# Side-chain replacements in a nanobody directed at an actinomycete cupin

The target was a cupin from Actinomycetes, or possibly one domain of that protein. The site lay across several of its β-strands and the adjoining loops, where small and hydrophobic residues mingled with charged ones. All structures and outcomes below were computed, and none was verified by experiment.

Target sequence: MTDSDAHDDGVILDDLLREAAADAAGALWRLTGDDRQLDANVVRLRPDATVAEHVEPDLDVLVVGLSGEGALRCAGTLHDLRPGVLRLLPRGAARGVSAGPDGVVYLTVHRRRPGLAIRPRP

Starting nanobody: EVQLQASGGGLVQAGGSLRLSCAASRSLTDPPYMGWYRQAPGKQRELVASISLFDRTRYPDSVKGRFAISRDNAENTVYLQMNSLKPEDTAVYYCNTRDFDQREFWGQGTQVTVSS

In silico complex, binder last:
Amino acid sequence: MTDSDAHDDGVILDDLLREAAADAAGALWRLTGDDRQLDANVVRLRPDATVAEHVEPDLDVLVVGLSGEGALRCAGTLHDLRPGVLRLLPRGAARGVSAGPDGVVYLTVHRRRPGLAIRPRP
Amino acid sequence: EVQLQASGGGLVQAGGSLRLSCAASRSLTDPPYMGWYRQAPGKQRELVASISLFDRTRYPDSVKGRFAISRDNAENTVYLQMNSLKPEDTAVYYCNTRDFDQREFWGQGTQVTVSS
Repeated sequence: MTDSDAHDDGVILDDLLREAAADAAGALWRLTGDDRQLDANVVRLRPDATVAEHVEPDLDVLVVGLSGEGALRCAGTLHDLRPGVLRLLPRGAARGVSAGPDGVVYLTVHRRRPGLAIRPRP
Repeated sequence: EVQLQASGGGLVQAGGSLRLSCAASRSLTDPPYMGWYRQAPGKQRELVASISLFDRTRYPDSVKGRFAISRDNAENTVYLQMNSLKPEDTAVYYCNTRDFDQREFWGQGTQVTVSS
């Protein structure tokens, strides 16, 4: 049985946010499935919370604002993060998120990371 | 660090207006949020206005329609226009800014007293 038969390959955002615990934060939902080619996460940051600035060296990441508001820093430039914002974070650029006073919810999408390397390359 | 100087408080009759100013000691290049808070004696400090780098404003219902936050990036200054003041608005008003890492910098308070 693959995870494709469960809620994990899709979600209704309004239901997710309504049903989440009031203090739930972090990845509220993530795309699963053994054969998936993408990783996707719906992330909630609590009011005034941050994702510390970091570099993703290998993956371009699409960020989509879904609820609330915040600021997205990418390569030293601050950008708006709110419902309807779509922004590519290119690999190698430093990025972080700073949530606004009511918190922020956003989607991240990128190509699937390889799993832990248990089988070395040929 | 950033130092903030709030000014413009005073005594005013109910129905009157005041404009508070909050000047920064250094250029505010990338604060995601700036805000005004107030604290009346015996009460918790509460937000009365915030403005994002992208000019989105927020107000609690108690002041919505009466208070307006704005900023002047060239002067490194944030303003709070307070209209239709009520005795319930009596408090010490503080400005703050938060950098991207949510480190807060607070100004000295300025007293607003609204007489009935």

Residues are numbered sequentially along each chain, not by an antibody scheme. Each step was made on, and compared with, the best design so far, termed the parent sequence.

## L53→Y

Binder L53, in CDR2, rested against target L78. Its replacement by tyrosine was likely beneficial for binding, relative to the starting sequence, and was carried forward.

The tyrosine still met target L78, perhaps covering it better with its broad ring. Binder P32 gained contact with target S98, and binder Y33 with target G70 and A99, although CDR3 lost some hydrogen bonding. The gain may therefore have come partly from resettling of the loops.

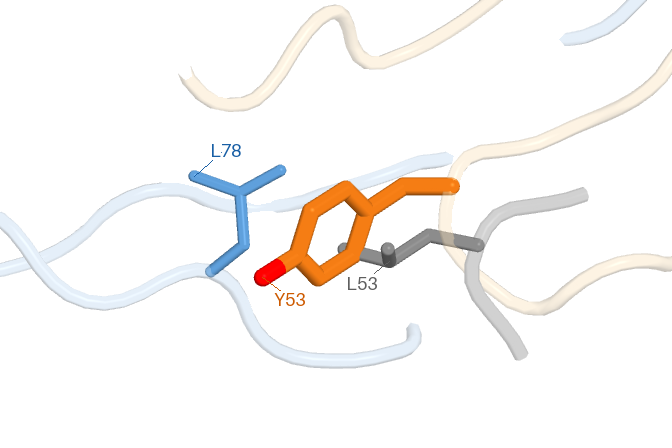
L53→Y is shown beside target L78, with the old side chain in gray, the new one in orange and target residues in blue. Dashes in these pictures mark polar contacts in a single prediction; the discussion ignores those that don't recur across predictions.

## R98→L

In CDR3, binder R98 formed a salt bridge with target D48 and hydrogen bonds to target S98 and the A99 backbone. The binder with R98→L was predicted to fall far short of the parent sequence.

No reliable pose emerged. Leucine offers neither charge nor side-chain hydrogen bonds, which probably left this polar patch without a partner.

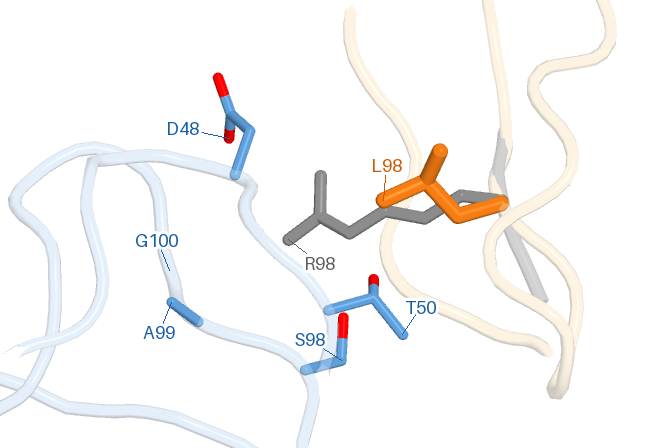
R98→L is overlaid on the parent pose, near target D48, S98 and A99.

## R58→M/F100→L

Binder R58, in CDR2, touched target P101 and paired with target D102. Binder F100, in CDR3, lay across target A71, L72, R73, L78 and G96 to S98, its backbone hydrogen-bonded to that of target E53. Together the replacements left a much weaker predicted binder.

Methionine kept only the contact with target P101, while leucine reached only target R73 and L78. Both the lost salt bridge and the smaller hydrophobic footprint were plausible causes, and they could not be separated.

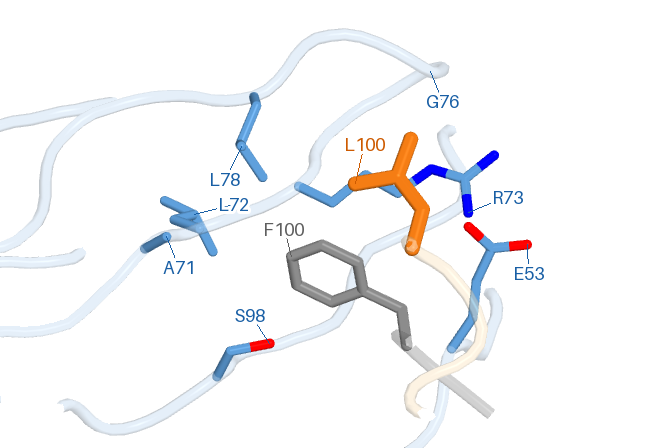
F100→L is shown among target residues including A71, R73, L78 and S98.

## D30→H

Binder D30, in CDR1, lay against target L78. When histidine was introduced, the modelled complex was much weaker.

The contact with target L78 survived, but binder F100 and Q102 lost hydrogen bonds to the backbone of target E53 and T50, respectively. These distant changes offered no clear explanation for so large a loss.

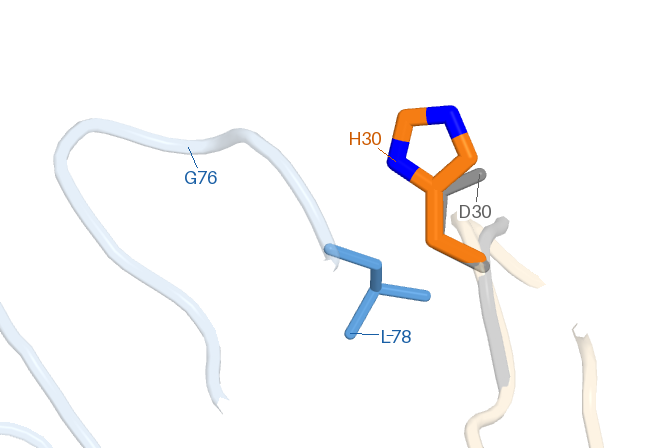
D30→H is shown with target G76 and L78.

## R56→S/R58→P

Binder R56, in CDR2, formed salt bridges with target E69 and D80, despite the like charge of target R82 nearby, and binder R58 paired with target D102. The double replacement was likely highly detrimental to binding, relative to the parent sequence.

The variant could not be placed with confidence. Losing the positive charges opposite these carboxylates was a probable cause, though proline may also have distorted the backbone.

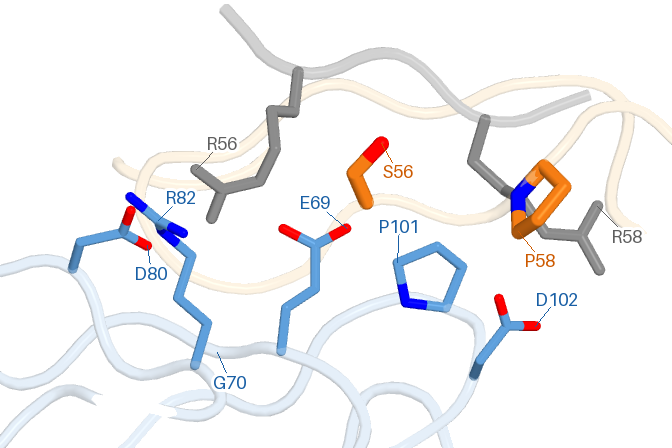
R56→S/R58→P is overlaid on the parent pose, near target E69, D80, R82 and D102.

## D30→L

Leucine was next placed at binder position 30, where aspartate touched target L78. This binder was predicted to underperform the parent sequence by a wide margin.

Although hydrophobic, the leucine only grazed target L78. Binder P32 lost target S98, and binder Y33 lost target G70 and A99, while CDR3 gained some contacts. With the histidine result, this suggested that aspartate mattered for its charge or for the shape of CDR1, more than for packing.

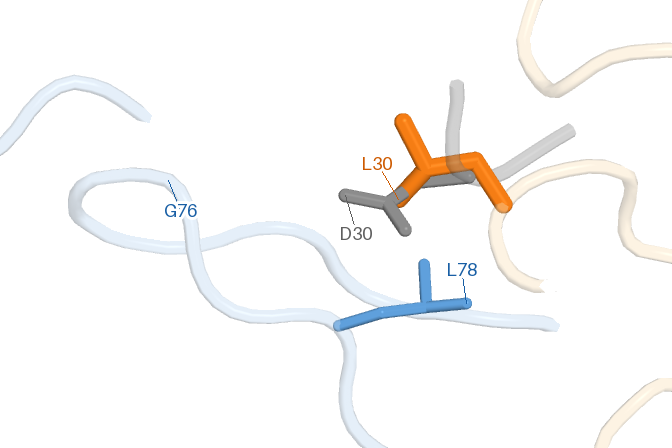
D30→L is shown with target G76 and L78.

## D30→F/Y33→T

Binder D30 touched target L78, while Y33, also in CDR1, covered target G70 and A99 to P101. The paired replacements left the binder far weaker in the prediction.

Phenylalanine spread over target R73 and G76 to L78, and binder D101 gained a salt bridge with target R73. Threonine, however, made no lasting contact, and binder R98 lost its hydrogen bonds. The added contacts apparently did not compensate, but neither replacement could be blamed alone.

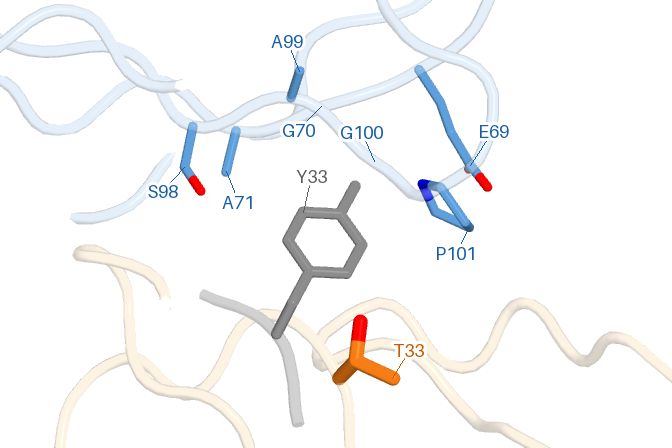
Y33→T is shown near target G70, A99, G100 and P101.

## D30→N/Y33→S

Smaller changes in bulk were not guaranteed by this pair either: asparagine matched the size of binder D30, beside target L78, but serine removed the ring of Y33 from target G70 and A99 to P101. With both introduced, the computed complex was much weaker.

The pose shifted, with asparagine only brushing target L78 and serine holding no consistent contact. Serine was probably too short to replace the ring, although the lost charge at position 30 may also have contributed.

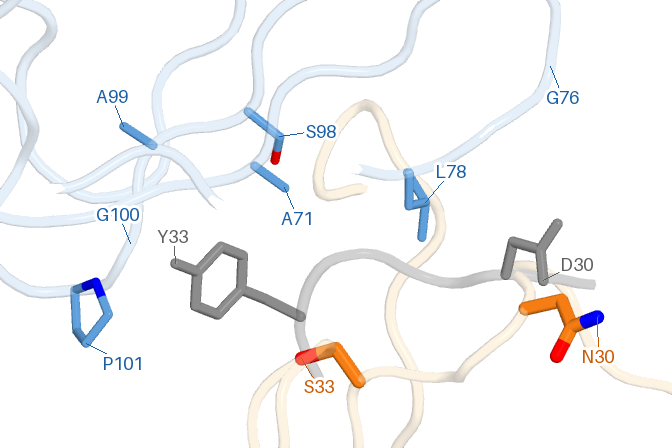
D30→N/Y33→S is shown near target L78, A99, G100 and P101.

## R56→Y

Binder R56, the salt-bridge partner of target E69 and D80, was here replaced alone. Relative to the parent sequence, tyrosine was likely very harmful to binding.

It still lay against target E69 but could form no salt bridge. Pairing with the acidic residues thus appeared to outweigh any repulsion from target R82.

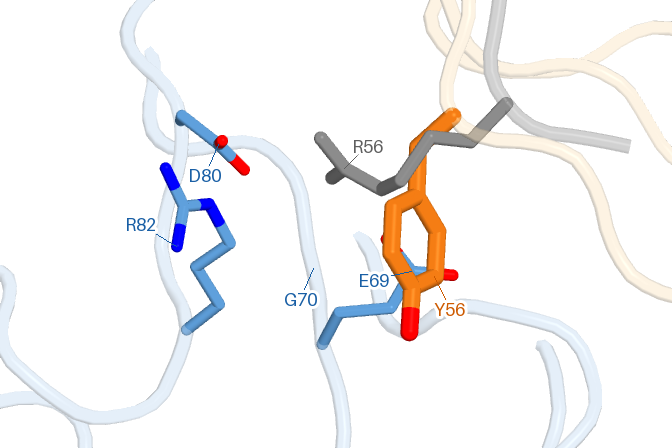
R56→Y is shown with target E69, G70, D80 and R82.

## Y33→I/F100→Y

Binder Y33 covered target G70 and A99 to P101, and binder F100 occupied the strand surface around target A71, L78 and V97. The binder with Y33→I/F100→Y was predicted to perform far below the parent sequence.

No dependable pose was found, so the cause was uncertain. Isoleucine lacks a flat ring, and tyrosine adds a polar hydroxyl, so either might have disturbed the packing.

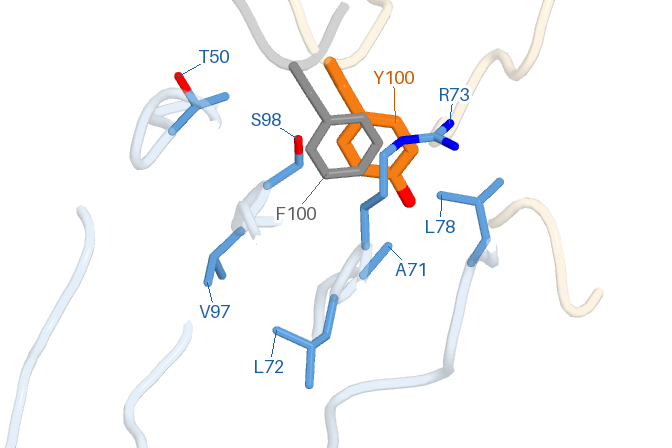
F100→Y is shown among target residues including A71, L72, R73, L78 and V97.

## F100→Y

Tyrosine was then introduced alone at binder F100, whose ring spanned target A71 to R73, L78 and G96 to S98. This left a weaker predicted binder than the parent sequence.

The new residue contacted and hydrogen-bonded with target R73 and G76, but gave up most of the original surface, perhaps because the hydroxyl did not fit there. The loss was smaller than in the preceding step, implying that Y33→I had added damage of its own.

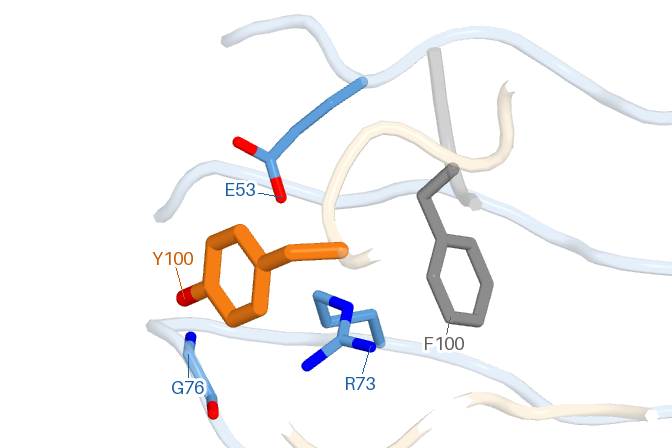
F100→Y is shown with the parent binder overlaid on the new pose, near target E53, R73 and G76.

## Y33→A/F100→R

These replacements removed the binder rings lying on target G70 and A99 to P101 (Y33) and around target A71, R73 and L78 (F100). When they were introduced, the predicted complex was far weaker.

The variant had no well-defined pose. Alanine presumably left a gap, while arginine would have brought positive charge onto a largely nonpolar patch beside target R73; their individual shares were unknown.

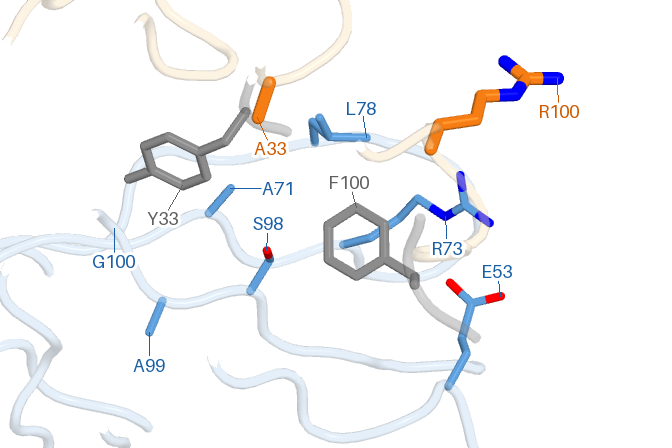
Y33→A/F100→R is overlaid on the parent pose, near target A71, R73, L78, A99 and G100.

## P31→F/P32→T

In CDR1, binder P31 had no persistent target contact, and P32 rested on target S98. Replacing both was likely favorable for binding, relative to the parent sequence, and the variant became the new parent.

Phenylalanine likewise made no stable contact, and threonine only skimmed target A71 and L78. Elsewhere, binder F54 reached target A71, and binder F100 and Q102 regained hydrogen bonds to target S98 and the D48 backbone, respectively, while binder D30 and Y33 shed some packing. Removing the prolines may have let CDR1 relax and the other loops seat better, but neither replacement was tested alone.

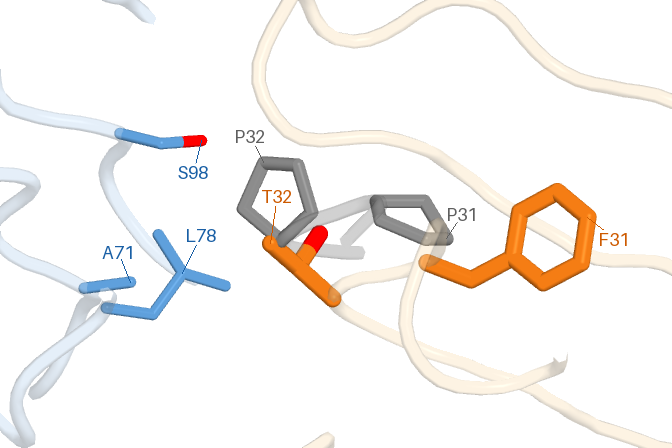
P31→F/P32→T is shown near target A71, L78 and S98.

## F54→N

Binder F54, in CDR2, lay over target A71 and L78 to D80. The asparagine variant was predicted to underperform the new parent sequence severely.

Asparagine made only slight contact with target D80, and binder R56 lost its salt bridge to that residue. A new hydrogen bond from binder Y53 to the target H79 backbone apparently could not make up for the missing ring.

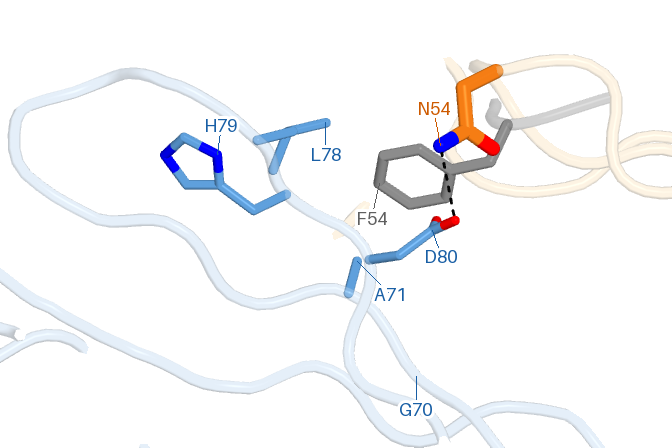
F54→N is shown with target G70, A71, L78, H79 and D80.

## Q102→D

Binder Q102, in CDR3, lay against target D48 and T50, hydrogen-bonding to target S98 and the backbone of D48, A49 and A99. Aspartate left a far weaker binder in the model.

No trustworthy pose resulted. Aspartate is shorter, cannot donate side-chain hydrogen bonds and would have placed negative charge near target D48, all of which probably counted against it.

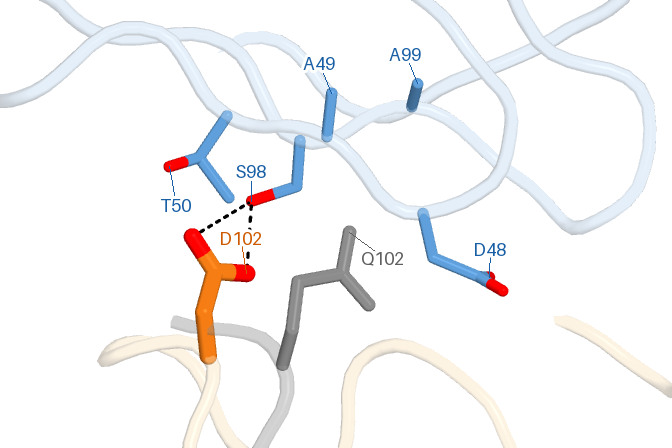
Q102→D is overlaid on the parent pose, near target D48, A49, T50, S98 and A99.

## F54→W/Q102→L

Binder F54 covered target A71 and L78 to D80, while binder Q102 was hydrogen-bonded between the target's D48 loop and S98 strand. With these replacements, the modelled complex was weaker than that of the parent sequence.

Tryptophan retained the same partners. Leucine fitted against target D48 to T50 without hydrogen bonds, and binder R98 lost its salt bridge to target D48. These polar losses were the more plausible cause, although a cost from tryptophan could not be excluded.

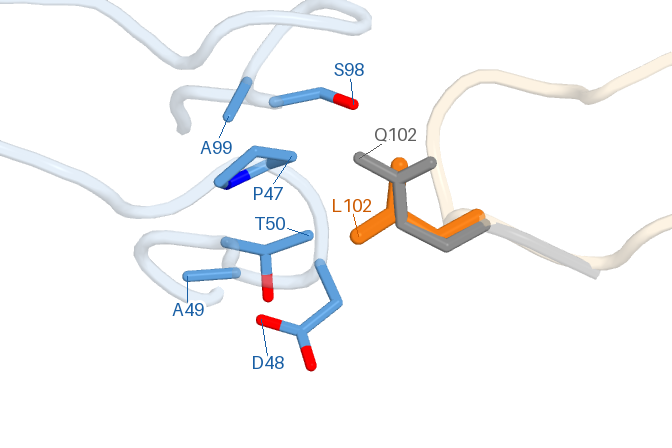
Q102→L is shown with target residues including D48, A49, T50 and S98.

## The resulting design and the preferences of the site

The best design carried P31→F/P32→T/L53→Y. It was predicted to bind far better than the starting nanobody, with a confidently modelled interface.

Final sequence: EVQLQASGGGLVQAGGSLRLSCAASRSLTDFTYMGWYRQAPGKQRELVASISYFDRTRYPDSVKGRFAISRDNAENTVYLQMNSLKPEDTAVYYCNTRDFDQREFWGQGTQVTVSS

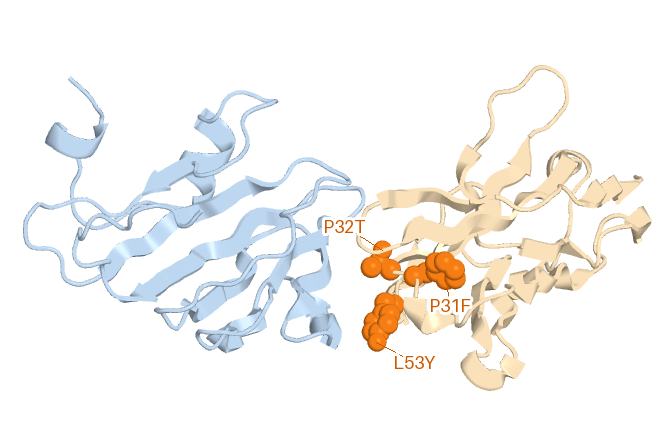
The final complex is shown with the target in pale blue, the binder in pale orange and the side chains that differ from the start as orange spheres.

The predictions favored aromatic binder side chains over the target's strands: phenylalanine at 100 on the surface around target A71, L78 and V97, a ring at 54 over target L78 to D80, and tyrosine at 53 against target L78. Tyrosine also seemed preferred at binder position 33, where it finally lay on target G100 and P101 and hydrogen-bonded to target E69, though it was never replaced alone.

Around these rings, the predictions favored binder arginines at 56, facing target E69 and D80, and at 98, facing target D48. Binder R58 opposite target D102 fitted the same pattern, on less direct evidence. Position 102 of the binder was best served by glutamine, a neutral donor and acceptor of hydrogen bonds, and CDR1 by aspartate at 30 followed by phenylalanine and threonine in place of the prolines.

The modelled results argued against removing these arginines, shrinking the aromatic side chains, or replacing binder D30 with histidine or leucine. They also disfavored a hydroxyl on the ring of binder F100 and an acidic residue at binder position 102.